Interviewer: The target is a DUF3016 domain-containing protein from Alteromonas, possibly just one domain of it.

Target sequence: MRNIWLGAIPALVMLGASPAHAAELTVNWDAPEDFTDVKPVNEGRKHFRERTLQTLETYLSELAATLPPQQKLSLTVTDLDLAGEVWPSSFVGLGNSSADVRLVKRLYIPKMTFRYTLVDETGALVKQADVRLKDMGFMDGVSSRIKEEPLGYEKHMIKEWFTEEFEPQLSAKL

Starting minibinder: GEVNFQFTFKEPVGKARIIIFRTDDDGNELIEDDPNETGLIFEKDLSNLKKGDQVVIRIPEWDEKKWAKFGIRIERLPDN

Here is the predicted structure of the unmutated complex.
């Protein structure tokens, strides 16, 4: 069993005042091979997982960019459970290497467990929390576009949390 | 309720047929021996399937009781 960083930038980012026009984001994916559900069916697990985590990290960076530019957001993600459940490849006619199938039902809700820290330019704590996201109504009230977009349910869940959690900081940016 | 099947293609398939069908307790496709019962749940032909393509099949009114046991088959289709 290994405790290695998989493509994640260490918790160490550029310190001090950033010249960038957007808040910095750092994500630590803690033992991502042990996450509840970030997998296809077979050996492609690592590649699929890395692609999935990178996509979410990019999306988180886009959200973080809406925070005051002097602030730095750091997440430590300890679990991720994608919407739906992996369908066994043994039932796919083209064979295991041709396609992965994920079955999405109302009972297969997406979940994400993490903690975050938001600090200002001096390193002083602005906000921090332990967060457990469970989007129990994830199939209701979302558009067809979200349902058809890769990781659409997960991105929607994260965006809803982010906008609600950081409303004071987003308002202060004006 | 609604059920979505999300397919991620890991190679260039081109044309393919997605088939969702009922099975018996052993996973065997229910064959049309009973003219009043069909094993077919859903069928759709797709084209231009490339590596990394994602396709979503949405079935808004999934019958949890009738289709409690089902399988999925993907058949490559020939060029015209």
């Amino acid at each position: 069993m290994r405790n290695i960083w998989l493509g994640a930038i260490p918790a160490l980012v550029m310190l001090g005042a950033s010249p960038a026009h957007a808040a910095e984001l750092t994500v630590n994916w803690d033992a991502p091979e042990d996450f509840t559900d970030v997998k296809p069916v077979n050996e492609g697990r690592k590649h699929f997982r890395e692609r999935t985590l990178q996509t979410l990290e990019t999306y988180l960076s886009e959200l973080a960019a809406t925070l005051p530019p002097q602030q730095k957001l750091s997440l430590t993600v300890t679990d991720l459970d994608l919407a739906g459940e992996v369908w066994p490849s043994s039932f796919v006619g083209l064979g295991n290497s041709s396609a992965d199938v994920r079955l999405v039902k109302r009972l297969y809700i997406p979940k994400m467990t993490f903690r975050y820290t938001l600090v200002d330019e001096t390193g002083a704590l602005v906000k921090q929390a332990d967060v457990r996201l469970k989007d129990m109504g994830f199939m209701d009230g979302v558009s067809s576009r979200i349902k058809e977009e890769p990781l659409g349910y997960e991105k929607h869940m994260i965006k809803e949390w982010f906008t609600e959690e950081f409303e004071p900081q987003l308002s202060a940016k004006l | 309720g609604e059920v979505n099947f999300q397919f991620t293609f890991k190679e260039p398939v081109g044309k393919a047929r997605i088939i969702i069908f009922r099975t018996d307790d052993d996973g065997n496709e229910l064959i049309e021996d009973d003219p009043n019962e069909t094993g077919l749940i859903f069928e759709k032909d797709l084209s231009n399937l490339k590596k990394g393509d994602q396709v979503v099949i949405r079935i808004p009114e999934w019958d949890e009781k009738k289709w409690a046991k089902f399988g999925i088959r993907i058949e490559r289709l020939p060029d015209n």

Designer: Every structure and outcome here is computed, with no measurement behind it.

Interviewer: Take p.Val3Ala/p.Phe70Leu. Binder Val3 rests on target Leu103 and Lys105, and binder Phe70 on target Trp87. How does this variant compare with the starting design?

Designer: It is predicted to bind comparably, so the start remains the incumbent. Ala3 reaches only Lys105, while Leu70 still meets Trp87, which apparently accepts a nonaromatic partner.

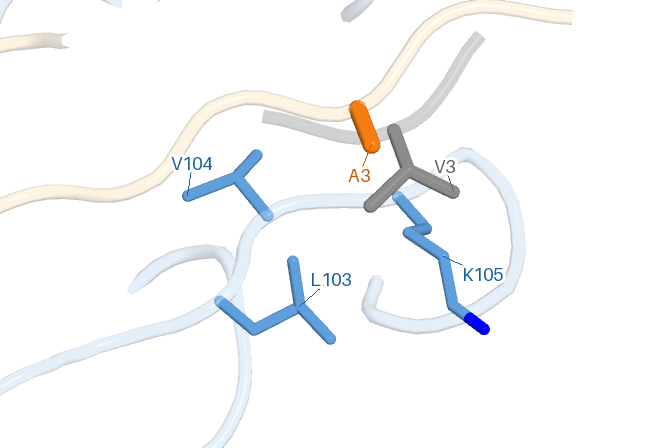
p.Val3Ala beside target Leu103, Val104 and Lys105, with old side chains gray, new ones orange and target residues blue. The close-ups each come from a single predicted structure, whose polar contacts are dashed; the text follows the consensus of the predictions, so the two can differ.

Interviewer: Binder Asn4 hydrogen-bonds to target Tyr153 and the Val104 backbone, Val56 touches target Glu148, and Glu64 salt-bridges target Lys105. Characterise p.Asn4Gln/p.Val56Asn/p.Glu64Asp.

Designer: Favourable: predicted binding improves, making this the incumbent. Gln4 keeps those bonds and adds packing against target Val104, Met139 and Tyr153. Asn56 bonds to the target's Lys147 backbone, and Asp64 preserves the salt bridge. Longer reach and a new polar contact may both help.

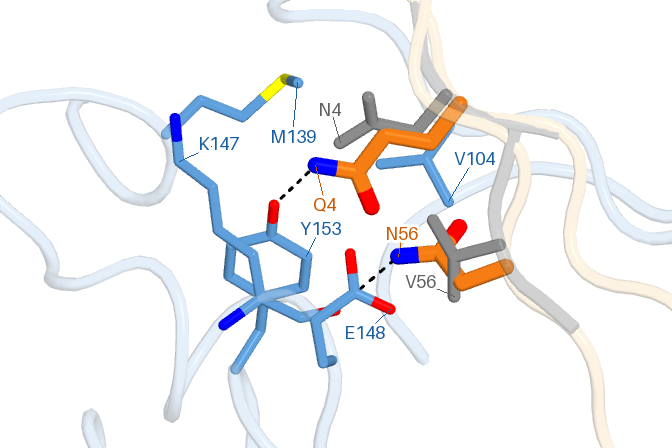
p.Asn4Gln/p.Val56Asn with target Val104, Met139, Lys147, Glu148 and Tyr153.

Interviewer: In a binder loop, Lys10 lies along target Asn96 to Asp100, salt-bridging the latter, and Glu11 hydrogen-bonds to target Ser98. Should I expect p.Lys10Tyr/p.Glu11Thr to change binding?

Designer: Yes, for the better in the prediction, and both carry forward. Tyr10 gives up the salt bridge but also reaches target Asn42 and Glu43, hydrogen-bonding to Asn42. Thr11 rests against Ser98. The broad ring plausibly helps by spanning two target loops.

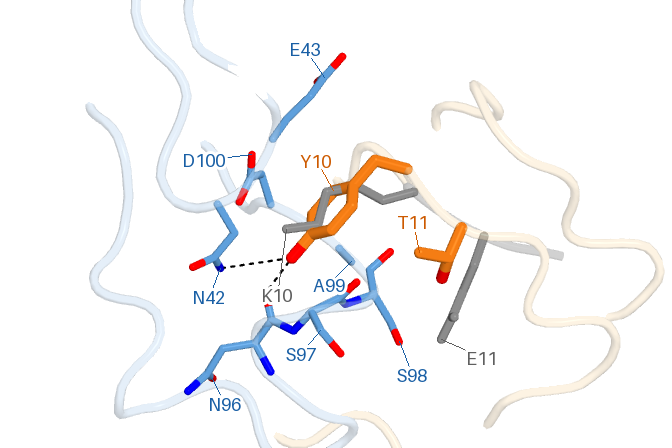
p.Lys10Tyr/p.Glu11Thr with target Asn42, Glu43 and Asn96 through Asp100.

Interviewer: Binder Glu2 touches target Met139 and salt-bridges Lys147. Binder Arg58 pairs with target Glu148 but sits near the positive Lys147, and Arg73 has no steady partner. How does p.Glu2His/p.Arg58Val/p.Arg73Ala compare?

Designer: Modelled binding is similar, and the incumbent stays. His2 retains Met139, while Val58 and Ala73 only graze the target. Both salt bridges disappear, perhaps offset by relieved repulsion and a new bond from binder Gln4 to the Lys147 backbone.

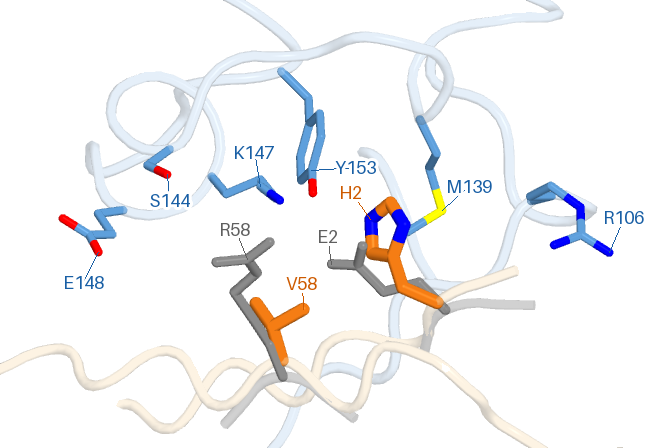
p.Glu2His/p.Arg58Val near target Met139, Lys147 and Glu148.

Interviewer: Binder Phe5 sits against target Val101 and Leu103, while Phe70 and Ile72 contact target Trp87. What is the effect of p.Phe5Glu/p.Phe70His/p.Ile72Met?

Designer: Strongly unfavourable: predicted binding falls far below the incumbent's. The variant cannot be placed reliably, so its contacts are unknown. Putting a charge and a polar ring against hydrophobic surface is probably costly, though no single substitution is isolated.

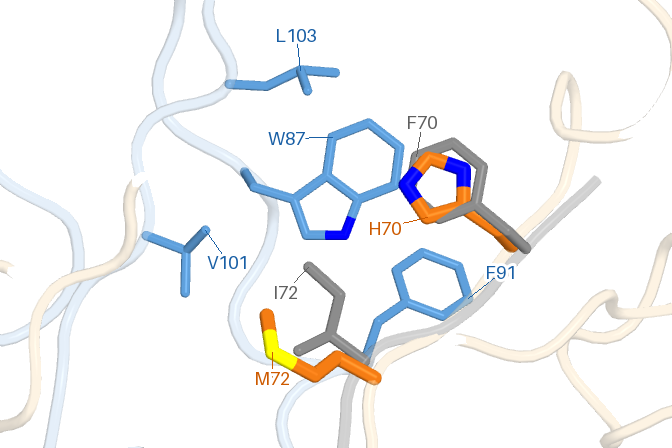
p.Ile72Met/p.Phe70His laid onto the earlier design's pose, with target Trp87, Phe91, Val101 and Leu103.

Interviewer: Binder Tyr10 spans the target's Asn42 and Ser98 loops, whereas Glu37 and Thr38 make no lasting contact. Would p.Tyr10Lys/p.Glu37Lys/p.Thr38Val leave binding intact?

Designer: No, it is expected to weaken, so the incumbent holds. Lys10 regains the salt bridge to target Asp100 but loses Asn42, Asn96 and Ser97. The other substitutions remain out of contact, suggesting that tyrosine's coverage outweighs the charge pair.

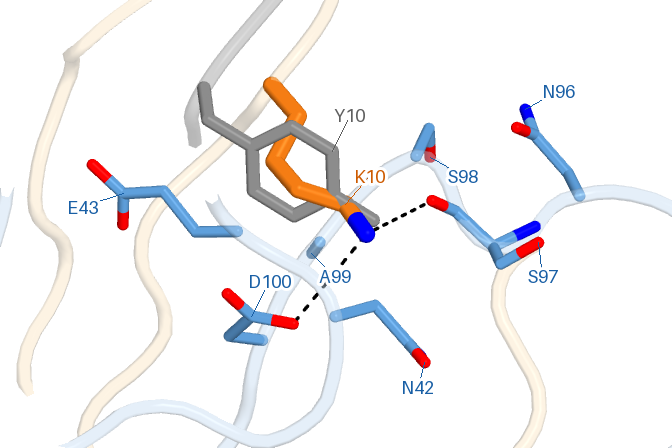
p.Tyr10Lys with target Asn42, Glu43 and Asn96 through Asp100.

Interviewer: On the binder's first strand, Val3 touches target Leu103 and Lys105, Gln4 touches Val104, Met139 and Tyr153, and Phe7 touches Val101. How does p.Val3Tyr/p.Gln4Glu/p.Phe7Leu fare against the incumbent?

Designer: It is predicted to bind worse and is dropped. Tyr3 loses Leu103, Glu4 loses Met139, and Leu7 scarcely reaches Val101. Binder Glu2 also loses its salt bridge. Thinner packing along the strand could explain the decline.

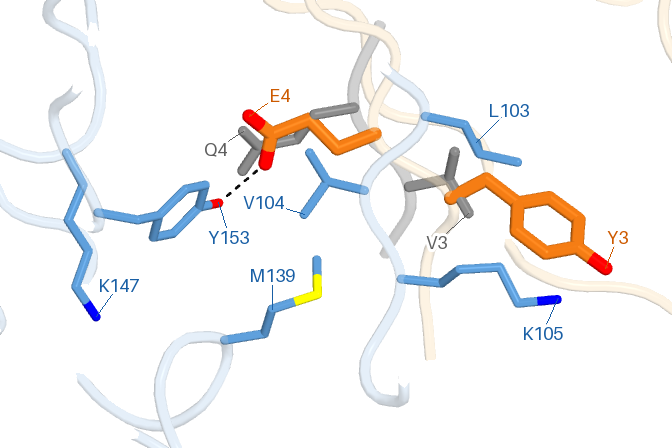
p.Gln4Glu/p.Val3Tyr with target Leu103, Val104, Lys105, Met139 and Tyr153.

Interviewer: Now p.Tyr10Lys/p.Thr11Glu/p.Gln54Ser. Binder Tyr10 reaches target Asn42 and Glu43, Thr11 touches Ser98, and Gln54 touches Pro150. How would you characterise it?

Designer: Unfavourable: computed binding suffers, and the incumbent stands. The restored Lys10 and Glu11 recover their original contacts, without Asn42 or Glu43, and Ser54 has no stable partner. This again points to tyrosine, although losing Pro150 may contribute.

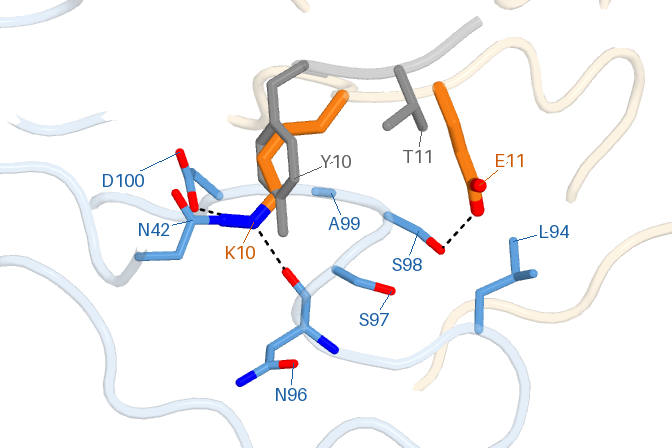
p.Tyr10Lys/p.Thr11Glu with target Asn42 and Asn96 through Asp100.

Interviewer: Binder Tyr10 also covers target Asp100, and Ile74 lies against target Leu94, bonding backbone to backbone. Should I expect a change from p.Tyr10Glu/p.Ile74Gln?

Designer: Yes, a predicted change for the worse, so neither is kept. Glu10 retains only its backbone bond to target Ser98 and brings negative charge near Asp100. Gln74 merely brushes Leu94. Repulsion and lost packing are both plausible causes.

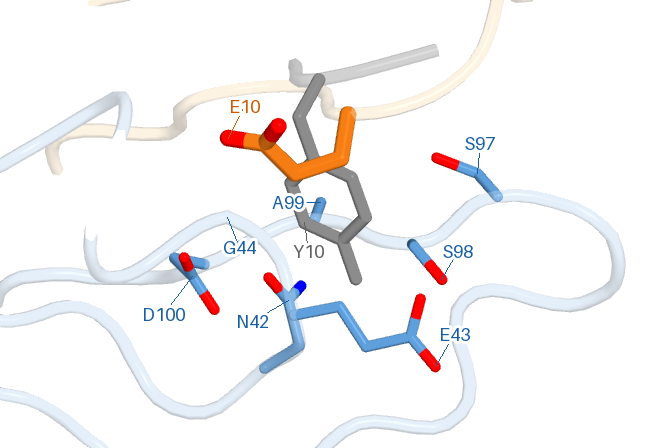
p.Tyr10Glu with target Asn42, Glu43, Ser98 and Asp100.

Interviewer: Binder Val3 contacts target Leu103 and Lys105, Gln6 pairs with the Arg102 backbone and touches Val104, and Phe70 meets Trp87. How does p.Val3Ala/p.Gln6Ile/p.Phe70Tyr compare?

Designer: It is modelled to bind better and becomes the incumbent. Ala3 keeps only Lys105, while Ile6 and Tyr70 preserve their predecessors' contacts. Binder Gln4 sheds some packing but bonds to the target's Lys147 backbone, and Gln54 and Asn56 bond to Glu148's. Isoleucine favors strands and suits hydrophobic Val104, but the credit cannot be divided.

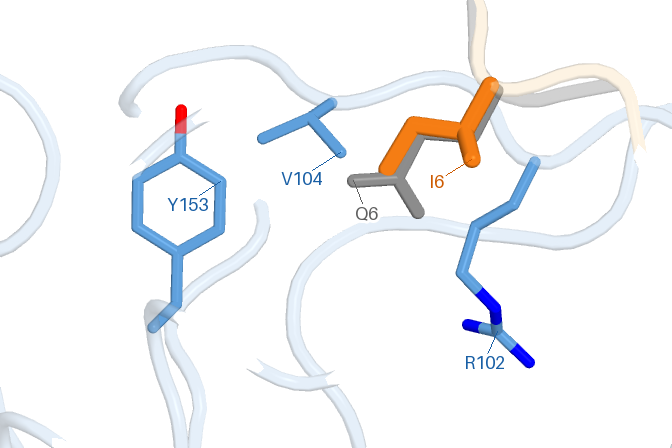
p.Gln6Ile with target Arg102, Val104 and Tyr153.

Interviewer: Binder Gln4 now bonds to target Val104, Lys147 and Tyr153. Ile72 nestles among target Trp87, Phe91 and Val101, and Arg73 touches Val92. Characterise p.Gln4Glu/p.Ile72Val/p.Arg73Lys.

Designer: Unfavourable in the prediction, leaving the incumbent in place. Glu4 loses the Lys147 bond, possibly because it lacks glutamine's hydrogen-bond donor. Val72 gains backbone bonds to target Ser90 and Val92 but no longer reaches Trp87 or Val101, which may also matter. Lys73 keeps Val92.

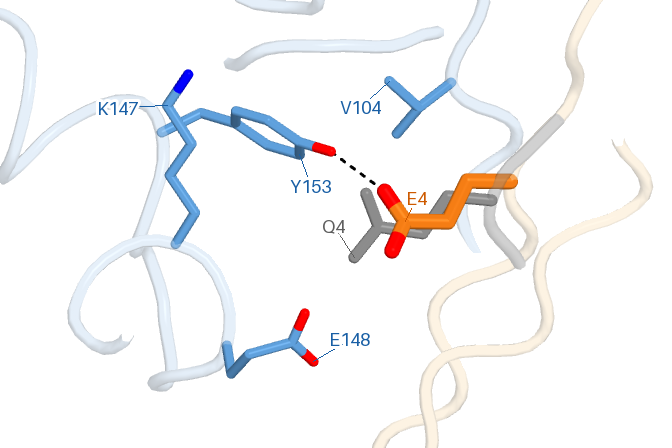
p.Gln4Glu with target Val104, Lys147, Glu148 and Tyr153.

Interviewer: Binder Phe7 and Ile72 share target Val101, Ile72 also meets Trp87 and Phe91, and Arg73 meets Val92. Does p.Phe7Leu/p.Ile72Trp/p.Arg73His leave binding intact?

Designer: Predicted binding declines, so the incumbent remains. Leu7 and Trp72 touch only Val101, His73 makes no steady contact, and binder Tyr70 loses Trp87. Tryptophan may be too bulky for this cluster, though Leu7 has now accompanied both this decline and an earlier one.

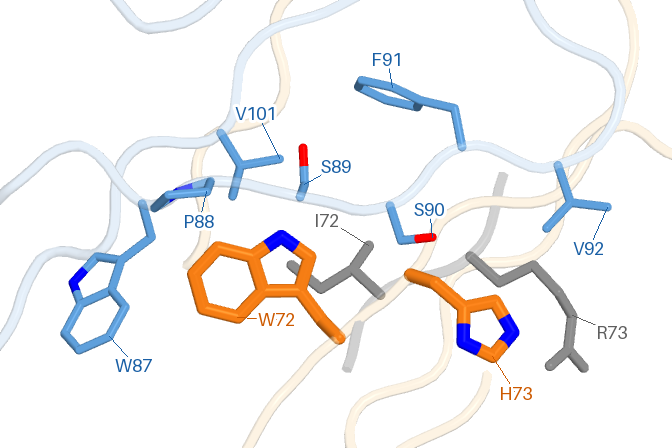
p.Ile72Trp/p.Arg73His with target Trp87, Phe91, Val92 and Val101.

Interviewer: Binder Ala3 touches target Lys105, and Thr8 pairs with the backbone of target Asp100. How does p.Ala3Lys/p.Thr8Asp compare?

Designer: It is predicted to bind far worse and is discarded. The binder shifts position, and neither new residue holds a contact. Each would put like charge beside its former partner, and aspartate is a poor strand former, so either could disrupt the pairing.

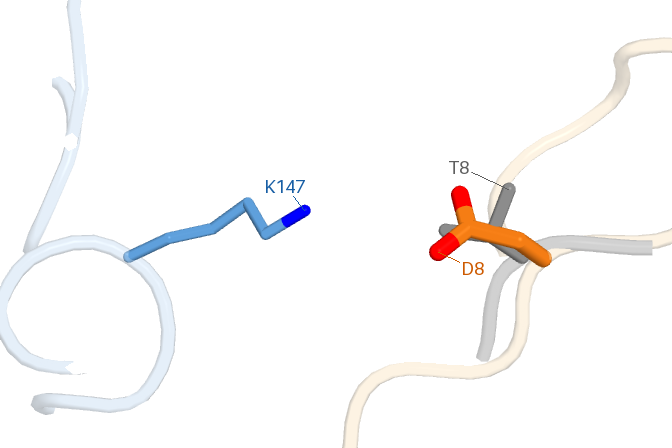
p.Thr8Asp near target Lys147, with the old binder laid onto the new pose.

Interviewer: Binder Ile6 lies on target Val104, Tyr10 spans the Asn42 and Ser98 loops, and Val13 touches Leu94. What is the effect of p.Ile6Gln/p.Tyr10Lys/p.Val13Ser?

Designer: Very unfavourable: modelled binding drops sharply, and the incumbent stays. Gln6 keeps the same partners. Lys10 salt-bridges target Asp100 but loses Glu43, Asn96 and Ser97. Ser13 leaves Leu94, and binder Thr11 leaves Ser98. Several losses along one binder loop probably add up.

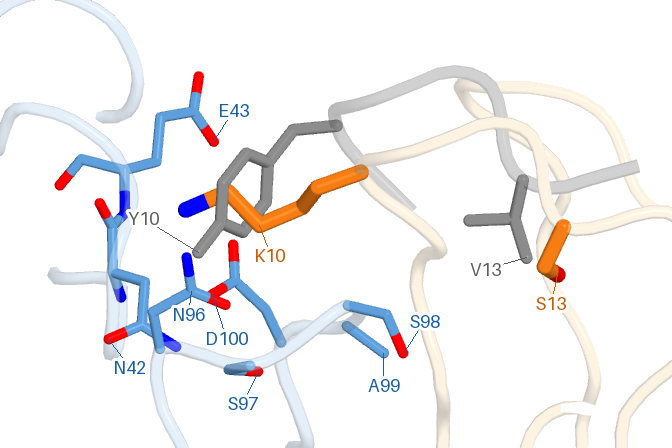
p.Tyr10Lys/p.Val13Ser with target Asn42, Glu43 and Asn96 through Asp100.

Interviewer: Binder Gln4 bonds to target Val104, Lys147 and Tyr153, Ile31 has no regular partner, and Arg58 engages target Ser144 and Glu148. Should p.Gln4Arg/p.Ile31Asn/p.Arg58Leu change binding?

Designer: It should weaken it, according to the prediction, so none carries forward. Arg4 loses Lys147, while Asn31 and Leu58 make no steady contact. Binder Gln54 and Asn56 also lose their bonds to the Glu148 backbone. The polar network seems to loosen, but replacing Arg58 was tolerated earlier, so that alone may not explain it.

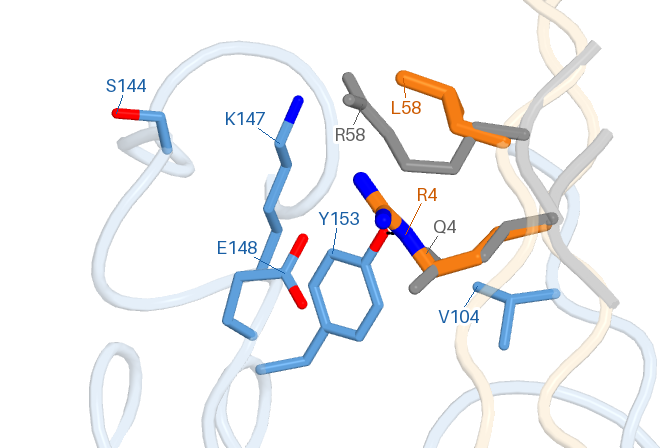
p.Gln4Arg/p.Arg58Leu with target Val104, Ser144, Lys147, Glu148 and Tyr153.

Interviewer: Binder Ala3 touches target Lys105, Phe5 touches Val101 and Leu103, and Tyr70 touches Trp87. How does p.Ala3Trp/p.Phe5Tyr/p.Tyr70Val compare?

Designer: Predicted binding is about the same, and the incumbent is retained. Trp3 adds Leu103, Tyr5 adds Trp87, and Val70 still reaches Trp87, while binder Asp64 loses its salt bridge to Lys105. Gains and losses may cancel.

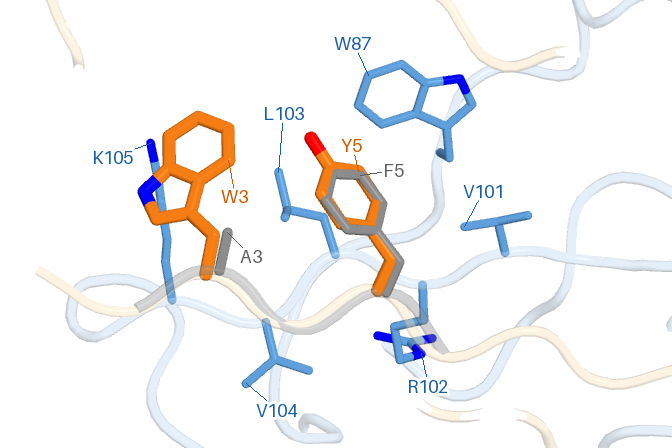
p.Phe5Tyr/p.Ala3Trp with target Trp87, Val101, Leu103 and Lys105.

Interviewer: Which design is best overall?

Designer: The incumbent, carrying p.Val3Ala/p.Asn4Gln/p.Gln6Ile/p.Lys10Tyr/p.Glu11Thr/p.Val56Asn/p.Glu64Asp/p.Phe70Tyr. It is predicted to bind far better than the start, with a confidently modelled interface.

Final sequence: GEAQFIFTFYTPVGKARIIIFRTDDDGNELIEDDPNETGLIFEKDLSNLKKGDQVNIRIPEWDDKKWAKYGIRIERLPDN

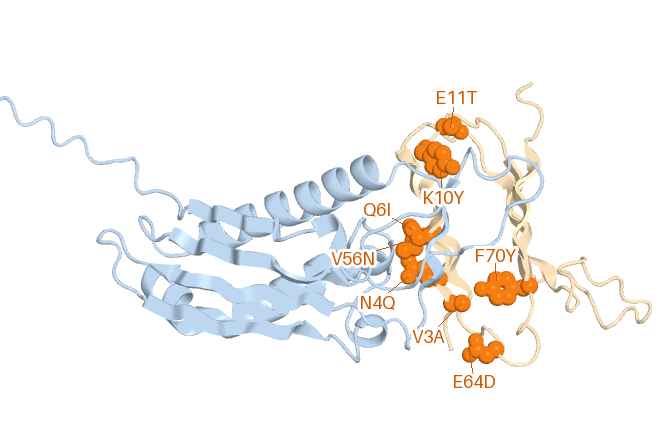
The whole final complex, with the target pale blue, the binder pale orange and side chains that differ from the start as orange spheres.

Interviewer: What does this target want from a binder?

Designer: The predictions favor a strand whose positions 4, 6 and 8 pair with the backbone of target Val104, Arg102 and Asp100. The best design has glutamine at 4, reaching target Tyr153 and Lys147, then isoleucine at 6 and threonine at 8. Tyrosine at binder position 10, spanning two target loops, is the best-supported single choice.

They also favor hydrophobic cover for target Trp87, Phe91, Leu94, Val101 and Leu103: aromatics at binder 5 and 7, valine at 13, and isoleucine at 72 and 74. Binder positions 3 and 70 tolerate several sizes, and polar side chains at 54 and 56 suit the backbone around target Glu148. Individual salt bridges seem more negotiable.

They disfavor charge at binder 4, 5 and 10, like charges facing target Asp100 or Lys105, and shrinking or enlarging Ile72. Because the substitutions came in groups, these remain inferences about individual positions.